Editing a minibinder against an acyl dehydratase

The target is an acyl dehydratase from Rhodobacterales.

Target sequence: MQARIPLADLRAMAGQELGVSDWQLLDQARVTAFAEATGDHADIHTRPDSAAAQALGGTIAHGFLTLSLLSSMLQQFLPGVEGYNGLNSGFDRVRFTAPVPVGSRVRGRFALDRLEDAPSGGLALRWSAKVEIDGQDRPALVAIWLNRFIPITGS

Starting binder sequence: METVELKVDENTTLKVKPGEIVMVFQVRYKEEGEERQFNLAFRKEGERYVVTFFGTKKDRKVAKKLAKELKRKLKKSPNNGEALERLKEVYSN

Co-folded model of the target and the binder:
């Protein structure tokens, strides 16, 4: 298990690129599992032999799948903050900027634009996030992602 | 405060963000033809530096080795400003 990060060390990262995840493969099995979990069985994601998928050169990952990866990608190098639970608070912006062919490798790139104190001892974090596609200049998505960190009661 | 770039060797560079409490090293390095990066945050607690690693499993071995080297070089510095000046001297060649 990776160690949780002291708050002071995370604060020092504000205004900087925090990290880039390792590449991971988005194969058909993963995309199909996401389709099963969400109910989105559109041919472009699940049927490589369909006319719809073939018009794209093969099946593509759901945009929402690539968005859902942000948390686990960030956790590769920021598993948590000592004394806090992290929660999604929302997005100010999400743009899906390129389709992700099944079989592509993707990674997440994260800059910590801002870290601010929030009510009740909490923290508000604002990320500039990209999901990059190996071998392509255009990212799968760009996002302005908002987290809240809530103090853990246990003293 | 202005960042400082230092070259550790032909494959590894540091971008150092000085700070009174925490000094941040953005490490860029080349390994097996791949360019990679991670961050190390050094916080002095008494006579010791506590180091936080912001990177993935693939960077862990390089990060551990570099953090150990940096701890040794910074051990005798009384504050982060003098620590930074020492690093500039060590890596200026």
């Amino acid at each position: 298990m990776q160690a949780r990060i002291p708050l002071a060390d995370l604060r020092a990262m504000a205004g900087q690129e925090l990290g880039v995840s390792d590449w991971q493969l988005l194969d058909q099995a993963r995309v199909t599992a996401f389709a099963e979990a969400t109910g989105d069985h559109a041919d472009i994601h699940t049927r490589p032999d369909s006319a719809a998928a073939q018009a794209l050169g093969g099946t593509i990952a759901h945009g929402f799948l690539t968005l859902s990866l942000l948390s686990s990608m960030l956790q590769q190098f920021l598993p948590g903050v000592e004394g806090y639970n992290g929660l999604n608070s929302g997005f100010d912006r999400v743009r899906f900027t390129a389709p992700v062919p099944v079989g592509s490798r993707v990674r997440g790139r994260f800059a910590l634009d801002r870290l601010e104190d929030a009510p009740s001892g909490g923290l508000a974090l604002r990320w500039s996030a990209k999901v990059e596609i190996d071998g392509q200049d255009r990212p799968a998505l760009v996002a302005i992602w908002l987290n809240r960190f809530i103090p853990i009661t246990g003293s | 405060m202005e960042t400082v770039e230092l070259k550790v060797d032909e494959n590894t560079t540091l971008k150092v963000k000085p700070g009174e409490i925490v000094m941040v090293f953005q490490v860029r390095y080349k390994e097996e033809g791949e360019e990679r990066q991670f961050n190390l945050a050094f916080r002095k607690e008494g006579e010791r530096y506590v180091v936080t690693f912001f990177g993935t499993k693939k960077d862990r071995k390089v990060a551990k080795k570099l953090a150990k080297e940096l701890k040794r070089k910074l051990k005798k510095s009384p504050n982060n400003g003098e620590a930074l000046e020492r690093l500039k001297e060590v890596y200026s060649n």

All structures and binding effects here are computed predictions, not measurements.

Round 1. Lys17→Arg/Phe53→Leu is likely beneficial for binding, relative to the starting design. Binder Lys17 hydrogen-bonds to the backbone of target Ala12 and Ala14, whereas the arginine lies against target Gln16. Leu53, like the phenylalanine before it, only grazes the target, and binder Arg60 picks up a contact with target Gln2. These small shifts don't clearly explain the gain. Both edits are carried forward.

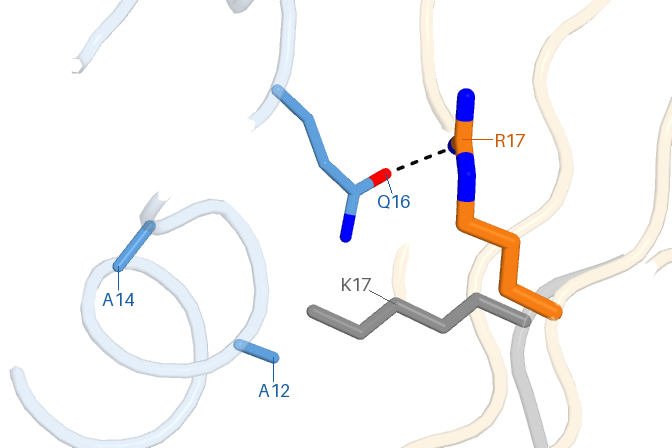
Lys17→Arg near target Ala12, Ala14 and Gln16, with the old side chain gray, the new one orange and target residues blue. These views use one predicted model apiece and draw its polar contacts as dashes; the text follows the consensus of the predictions, so the two can differ.

Round 2. The Gln37→Val/Ala41→Asn/Arg43→Tyr variant is predicted to lose affinity. On the binder's fourth strand, Val37 pairs its backbone with target Val20 but cannot make glutamine's side-chain hydrogen bonds to target Glu17 and Arg109. Asn41 adds hydrogen bonding to target Asp9, while Tyr43 gives up the salt bridge to that aspartate. The new bonds apparently don't cover the losses, so the round 1 design stays.

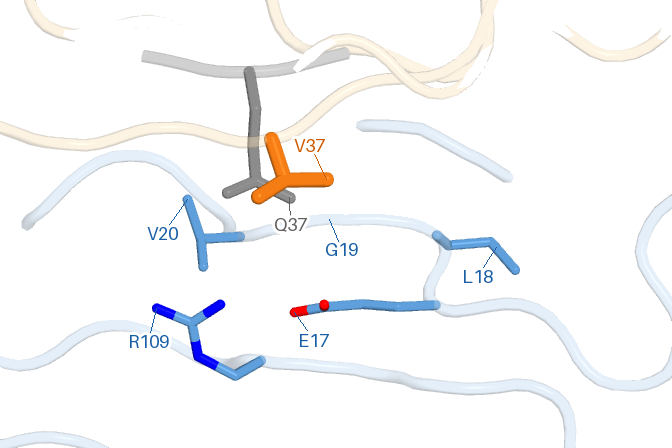
Gln37→Val with target Glu17, Gly19, Val20 and Arg109.

Round 3. As for Asn39→Ser/Lys58→Gln, the modelled binder ends up binding far worse, and the pair is dropped. Binder Asn39 normally rests on target Met13 and hydrogen-bonds to the backbone of Glu17 and Leu18, while helical Lys58 leans on the target's acidic Asp22. The variant has no reliable placement, so I can't separate shortening one side chain from neutralizing the other.

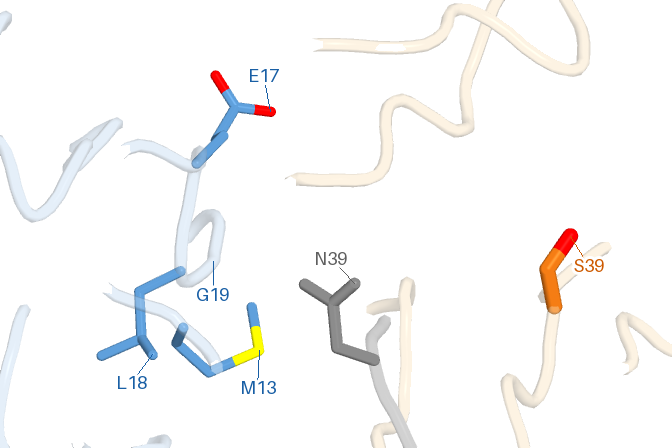
Asn39→Ser laid onto the earlier pose, with target Met13, Glu17 and Leu18.

Round 4. Phe54→Leu/Thr56→Asp is likely very detrimental, relative to the best design so far, and is discarded. Binder Phe54 covers a largely hydrophobic target patch of Ile5, Leu10, Met13 and Leu18. Thr56, in the following loop, hydrogen-bonds to target Asp22. No dependable complex emerges, but a carboxylate placed beside Asp22 could well be repelled.

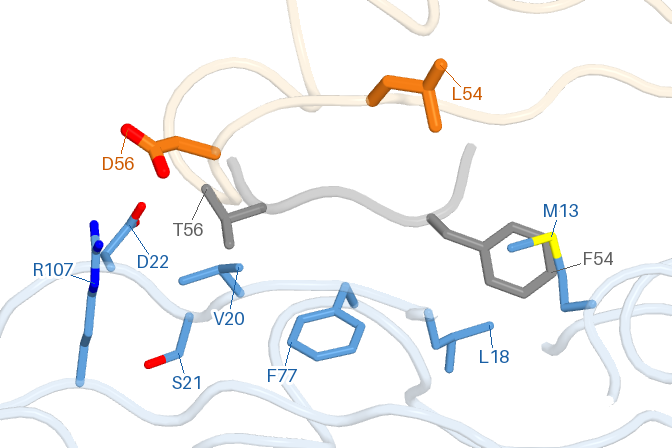
Phe54→Leu/Thr56→Asp laid onto the earlier pose, with target Met13, Leu18, Asp22 and Phe77.

Round 5. The Val22→Lys/Leu53→Thr/Gly55→Leu variant is expected to lose much of its affinity and is not kept. Binder Val22 sits in a loop against target Ala12, a small nonpolar contact that may suit a long, charged lysine poorly. Leu53 and Gly55 only brush the target around Gln2 and Phe77. With the variant's position uncertain, the cause stays open.

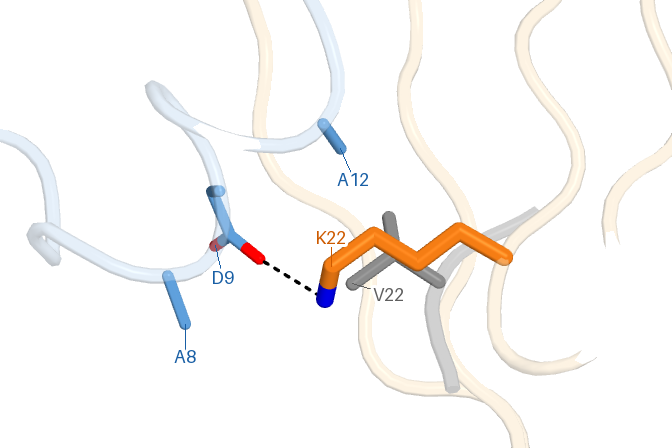
Val22→Lys with target Ala8, Asp9 and Ala12.

Round 6. With Arg17→Asp/Thr52→Asn/Thr56→Asn, predicted binding ends up far worse, and all three are dropped. The binder's short Asp17 hardly reaches target Gln16. Asn52 keeps threonine's hydrogen bond to target Asp9, but Asn56 bonds to the backbone of target Val20 instead of to Asp22, and loses touch with Gln76. The changes at 17 and 56 are plausible costs, though neither is isolated.

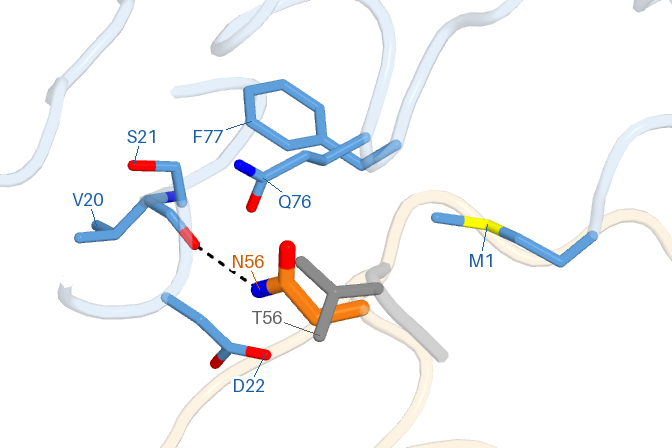
Thr56→Asn with target Val20, Ser21, Asp22 and Gln76.

Round 7. Gln37→Asp/Thr52→Asn is likely to harm binding badly, so the best design so far stands. Binder Asp37 forms a salt bridge with target Arg109 but also brings its negative charge close to target Glu17. Glutamine's neutral amide can hydrogen-bond to both, which probably makes it the better fit between opposite charges. Asn52 again holds the bond to target Asp9, though it may carry a cost of its own.

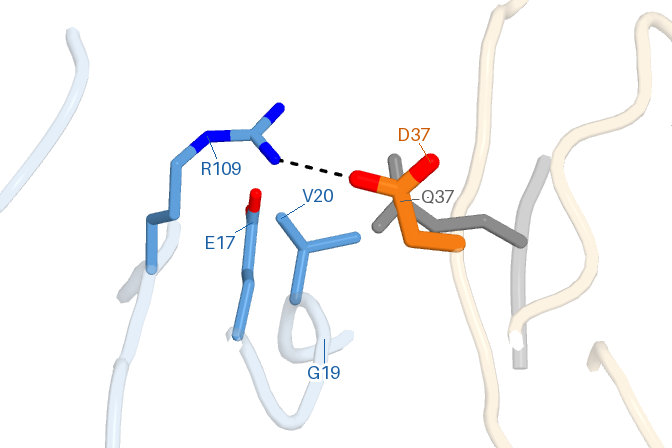
Gln37→Asp with target Glu17, Val20 and Arg109.

Round 8. The Arg17→Leu/Gln37→Glu/Arg43→His variant is predicted to lose a great deal of affinity and is set aside. It cannot be placed with confidence, leaving only chemistry to go on. In the binder, Glu37 would again bring an acid toward target Glu17, and the shorter, mostly neutral His43 is a poor substitute in the salt bridge to target Asp9. Leu17 removes a polar group beside target Gln16.

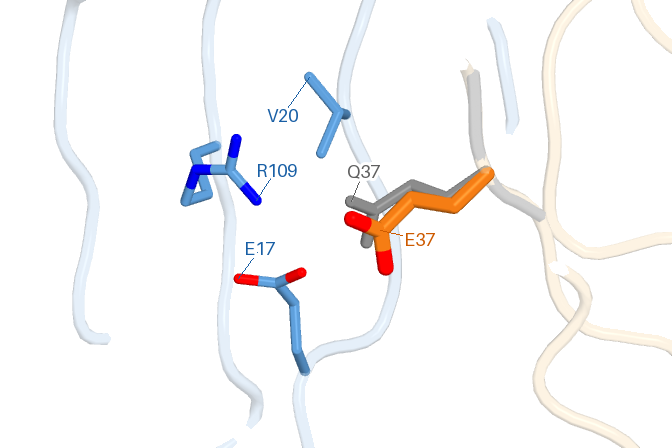
Gln37→Glu laid onto the earlier pose, with target Glu17, Val20 and Arg109.

Round 9. As for Gln37→Ile/Gly55→Tyr, the binder is computed to bind far worse, and neither edit stays. Like valine, isoleucine at binder position 37 has no side-chain hydrogen bonds to offer target Glu17 or Arg109. Tyr55 adds a large ring to the loop near target Phe77, but without a trustworthy pose I can't say whether it fits.

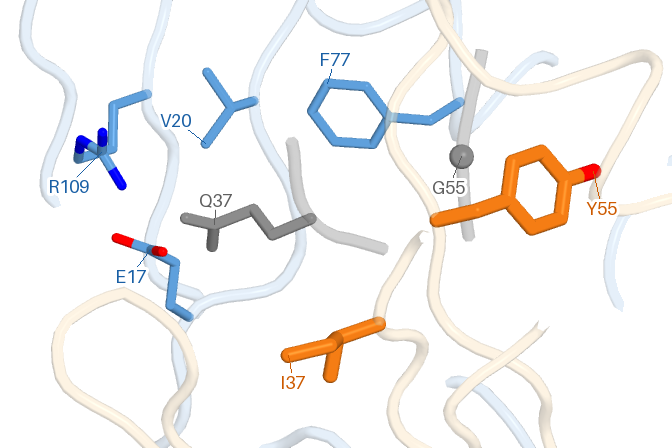
Gln37→Ile/Gly55→Tyr laid onto the earlier pose, with target Glu17, Val20, Phe77 and Arg109.

Round 10. Arg17→His/Arg60→Lys is likely neutral for binding, relative to the best design so far. Binder His17 keeps the contact with target Gln16 and adds a hydrogen bond to it, while Lys60 lets go of target Gln2. The effects may cancel, or both may be small. With no gain, both arginines remain.

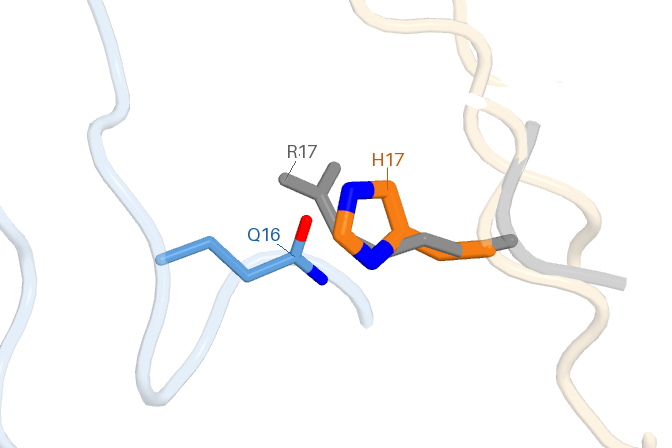
Arg17→His with target Gln16.

Round 11. The Thr12→Ile/Phe54→Leu/Gly55→Ile variant is expected to gain affinity and becomes the best design so far. Binder position 12 has no steady target contact before or after. Leu54 covers less than phenylalanine but holds target Ile5 and Met13, and Ile55 makes a backbone hydrogen bond to target Gln2. Binder Arg17 and Gln26 also pick up bonds to the target backbone, at Ala14 and Glu17 respectively. No single edit can take the credit. Still, leucine is evidently acceptable at 54 here, which points suspicion at Asp56 in round 4, and bulk at 55 cannot by itself explain rounds 5 and 9.

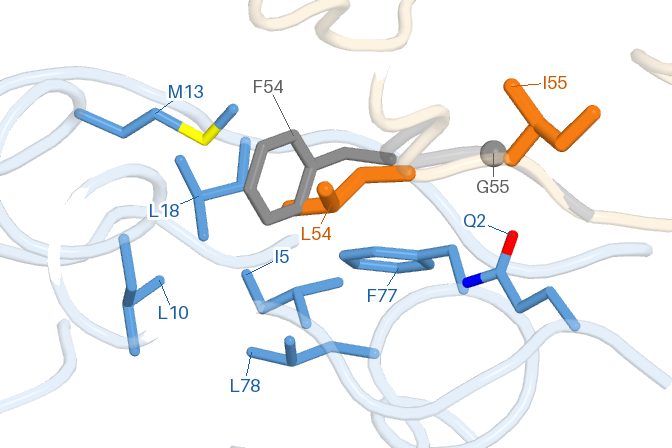
Phe54→Leu/Gly55→Ile with target Gln2, Ile5, Met13, Leu18 and Phe77.

Round 12. With Gln37→Ser/Arg43→Gln, the binder ends up far weaker in the prediction, and the pair is dropped. The variant finds no convincing position on the target. Binder Ser37 is probably too short to reproduce glutamine's hydrogen bond to target Glu17, and Gln43 lacks the charge to pair with target Asp9. Simply staying polar at both sites seems insufficient.

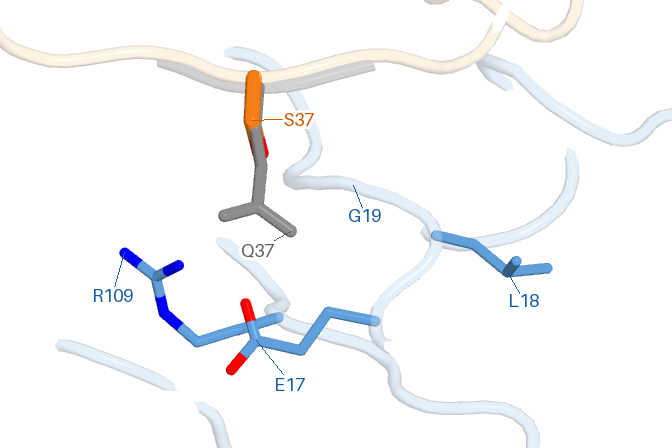
Gln37→Ser laid onto the earlier pose, with target Glu17, Gly19 and Arg109.

Round 13. Arg36→Gln/Thr56→Asp is likely very detrimental to binding and is not kept. Binder Arg36 forms a salt bridge with target Asp22 and hydrogen-bonds to the backbone of Val20 and Ser21, while Thr56 also bonds to Asp22. The new pose is unreliable, but the edits remove a positive partner from that aspartate and add a negative neighbor, so repulsion is a reasonable guess.

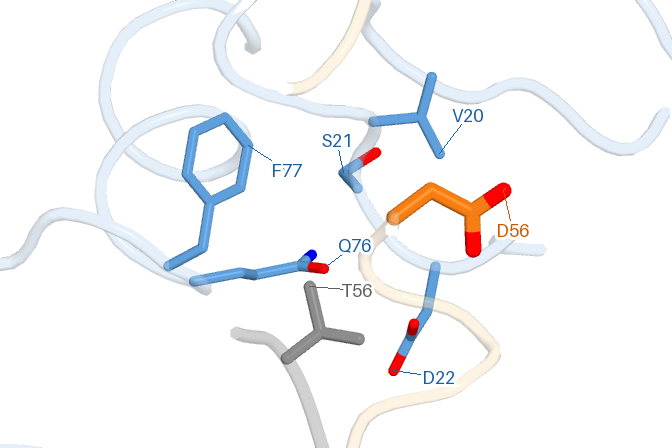
Thr56→Asp laid onto the earlier pose, with target Ser21, Asp22, Gln76 and Phe77.

Round 14. The Arg17→Ala/Ala41→Gly variant is predicted to lose affinity heavily and is discarded. Binder Ala17 cannot make arginine's hydrogen bonds to the backbone of target Ala12 and Ala14, and Gly41 loses the methyl group that rests on target Asp9. Binder Gln26 also loses its bond to the target Glu17 backbone. Glycine may loosen the fourth strand too, since it generally favors sheets poorly.

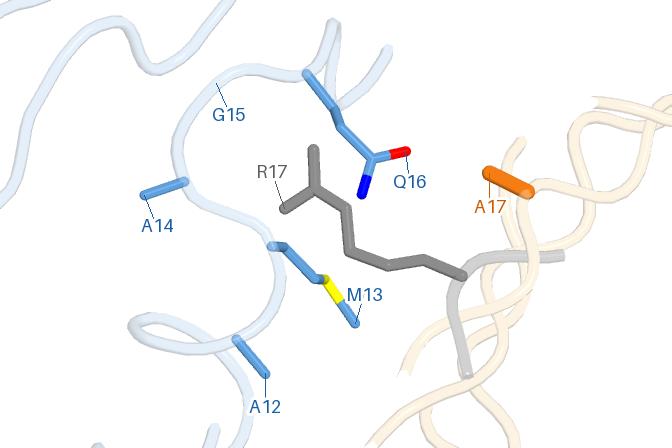
Arg17→Ala with target Ala12, Ala14 and Gln16.

Round 15. As for Met23→Leu/Asn39→Ser, the modelled binder ends up binding better, and both edits are carried forward. Binder position 23 makes no lasting target contact either way. Ser39 loses asparagine's bonds to target Gln16 and Glu17, but stays against Met13 and Leu18 and gains a backbone-to-backbone hydrogen bond with Leu18. Binder Gln37 now bonds to the target Glu17 backbone, while Ile55 loses its bond to target Gln2. A smaller side chain may let the strands pair more closely, though Leu23 could contribute. The same serine featured in round 3's loss, so that result may reflect Lys58→Gln or the earlier sequence around it.

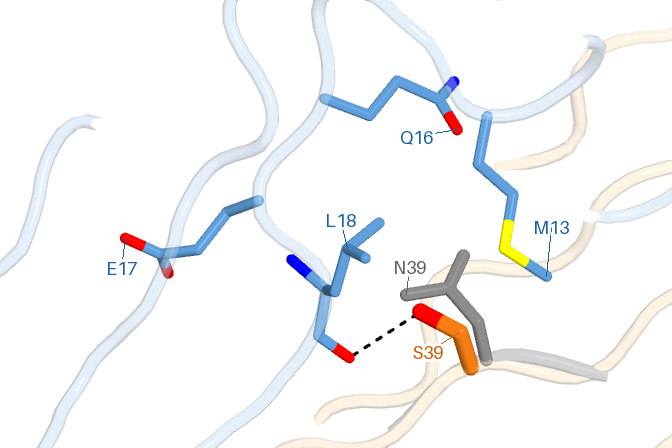
Asn39→Ser with target Met13, Gln16, Glu17 and Leu18.

Round 16. Gln26→Ser/Arg43→Val is likely much worse for binding than the best design so far, which stays. Binder Gln26 reaches from the third strand to lie on target Gln16 and bond to the Glu17 backbone, a span serine probably cannot cover. Val43 cannot form the salt bridge to target Asp9. No credible complex is predicted, and either edit could be responsible.

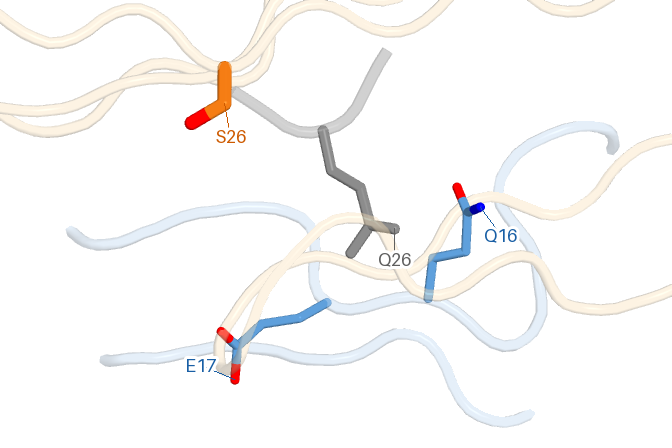
Gln26→Ser laid onto the earlier pose, with target Gln16 and Glu17.

Round 17. The Arg17→His/Arg43→Phe/Thr52→Lys variant is expected to lose much of its affinity and is dropped. Its placement is too uncertain to read contacts from. Binder His17 was tolerated in round 10, so I suspect the other edits, which replace the binder's bonding partners for target Asp9. Lys52 offers a positive charge, but may be too long for threonine's spot against target Ile5.

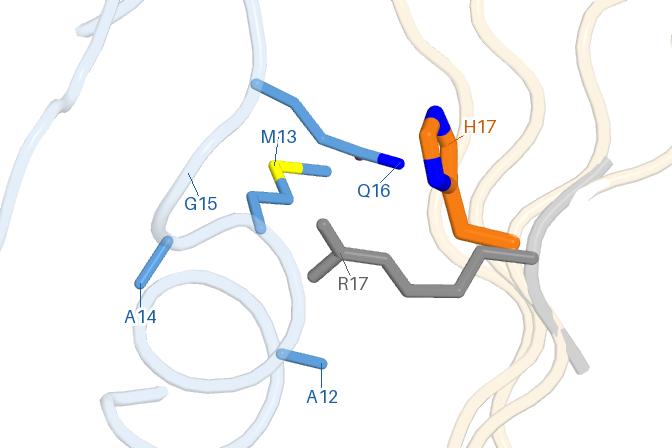
Arg17→His laid onto the earlier pose, with target Ala12, Ala14 and Gln16.

Round 18. With Arg36→Lys/Leu53→Asn/Ile55→Gly, predicted binding ends up worse, and the edits are not kept. Binder Lys36 preserves the salt bridge to target Asp22 but loses arginine's hydrogen bonds to the backbone of Val20 and Ser21, suggesting that the guanidinium supplies more than charge. Asn53 loses the backbone bond that Leu53 now makes to target Gln2, and Gly55, like the isoleucine, only skims the target. Binder Ser39 also loses its packing against target Leu18.

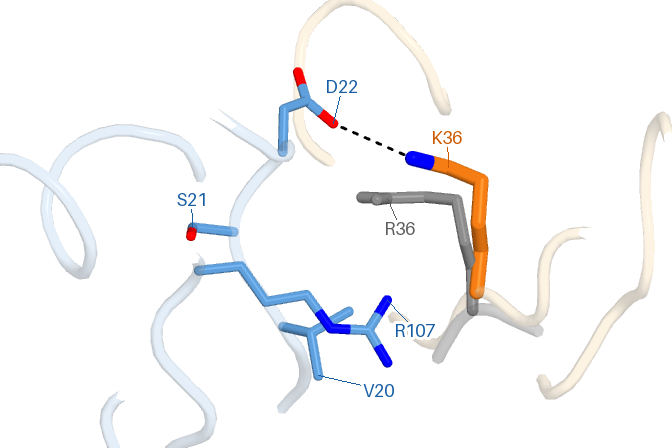
Arg36→Lys with target Val20, Ser21, Asp22 and Arg107.

The best design overall is the one from round 15. It carries Thr12→Ile/Lys17→Arg/Met23→Leu/Asn39→Ser/Phe53→Leu/Phe54→Leu/Gly55→Ile, has a confidently modelled interface, and is predicted to bind far better than the start.

Final binder sequence: METVELKVDENITLKVRPGEIVLVFQVRYKEEGEERQFSLAFRKEGERYVVTLLITKKDRKVAKKLAKELKRKLKKSPNNGEALERLKEVYSN

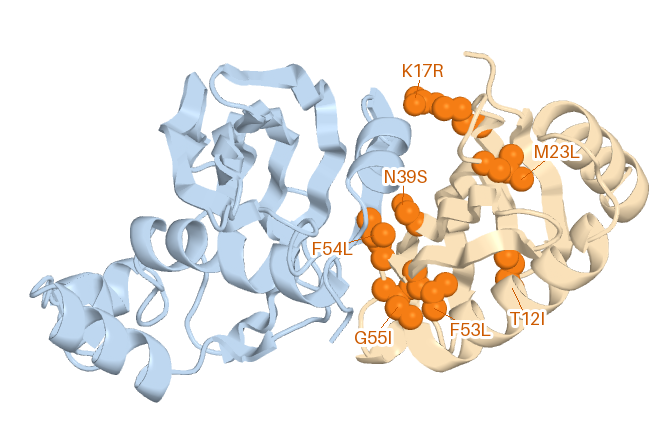
The final complex, with the target pale blue, the binder pale orange and side chains that differ from the start as orange spheres.

So what does this target want? The predictions favor a binder strand that pairs with the target backbone at Leu18 and Val20. Along it, they favor glutamine at binder position 37, between target Glu17 and Arg109, and a small polar residue at 39, with serine in the best design. Binder Gln26 and Arg17 add hydrogen bonds to the target backbone nearby, and histidine at 17 was tolerated in one setting.

They also favor giving the target's Asp9 and Asp22 each an arginine and a threonine: binder Arg43 and Thr52 for Asp9, and Arg36 and Thr56 for Asp22. Between these polar anchors, modest nonpolar side chains suit the surface, with binder Leu54 against target Ile5, Met13 and Leu78, Val22 and Val24 over target Ala12, and Ala41 against target Asp9.

The predictions disfavor acids facing target Glu17 or Asp22, short or hydrophobic replacements for binder Gln37, removing the charge at 43, and trimming position 17 to alanine or aspartate. Every round combined edits, so these preferences are inferred from patterns, and, as Ser39 and Leu54 show, an edit from a losing combination can still belong in a design predicted to bind better.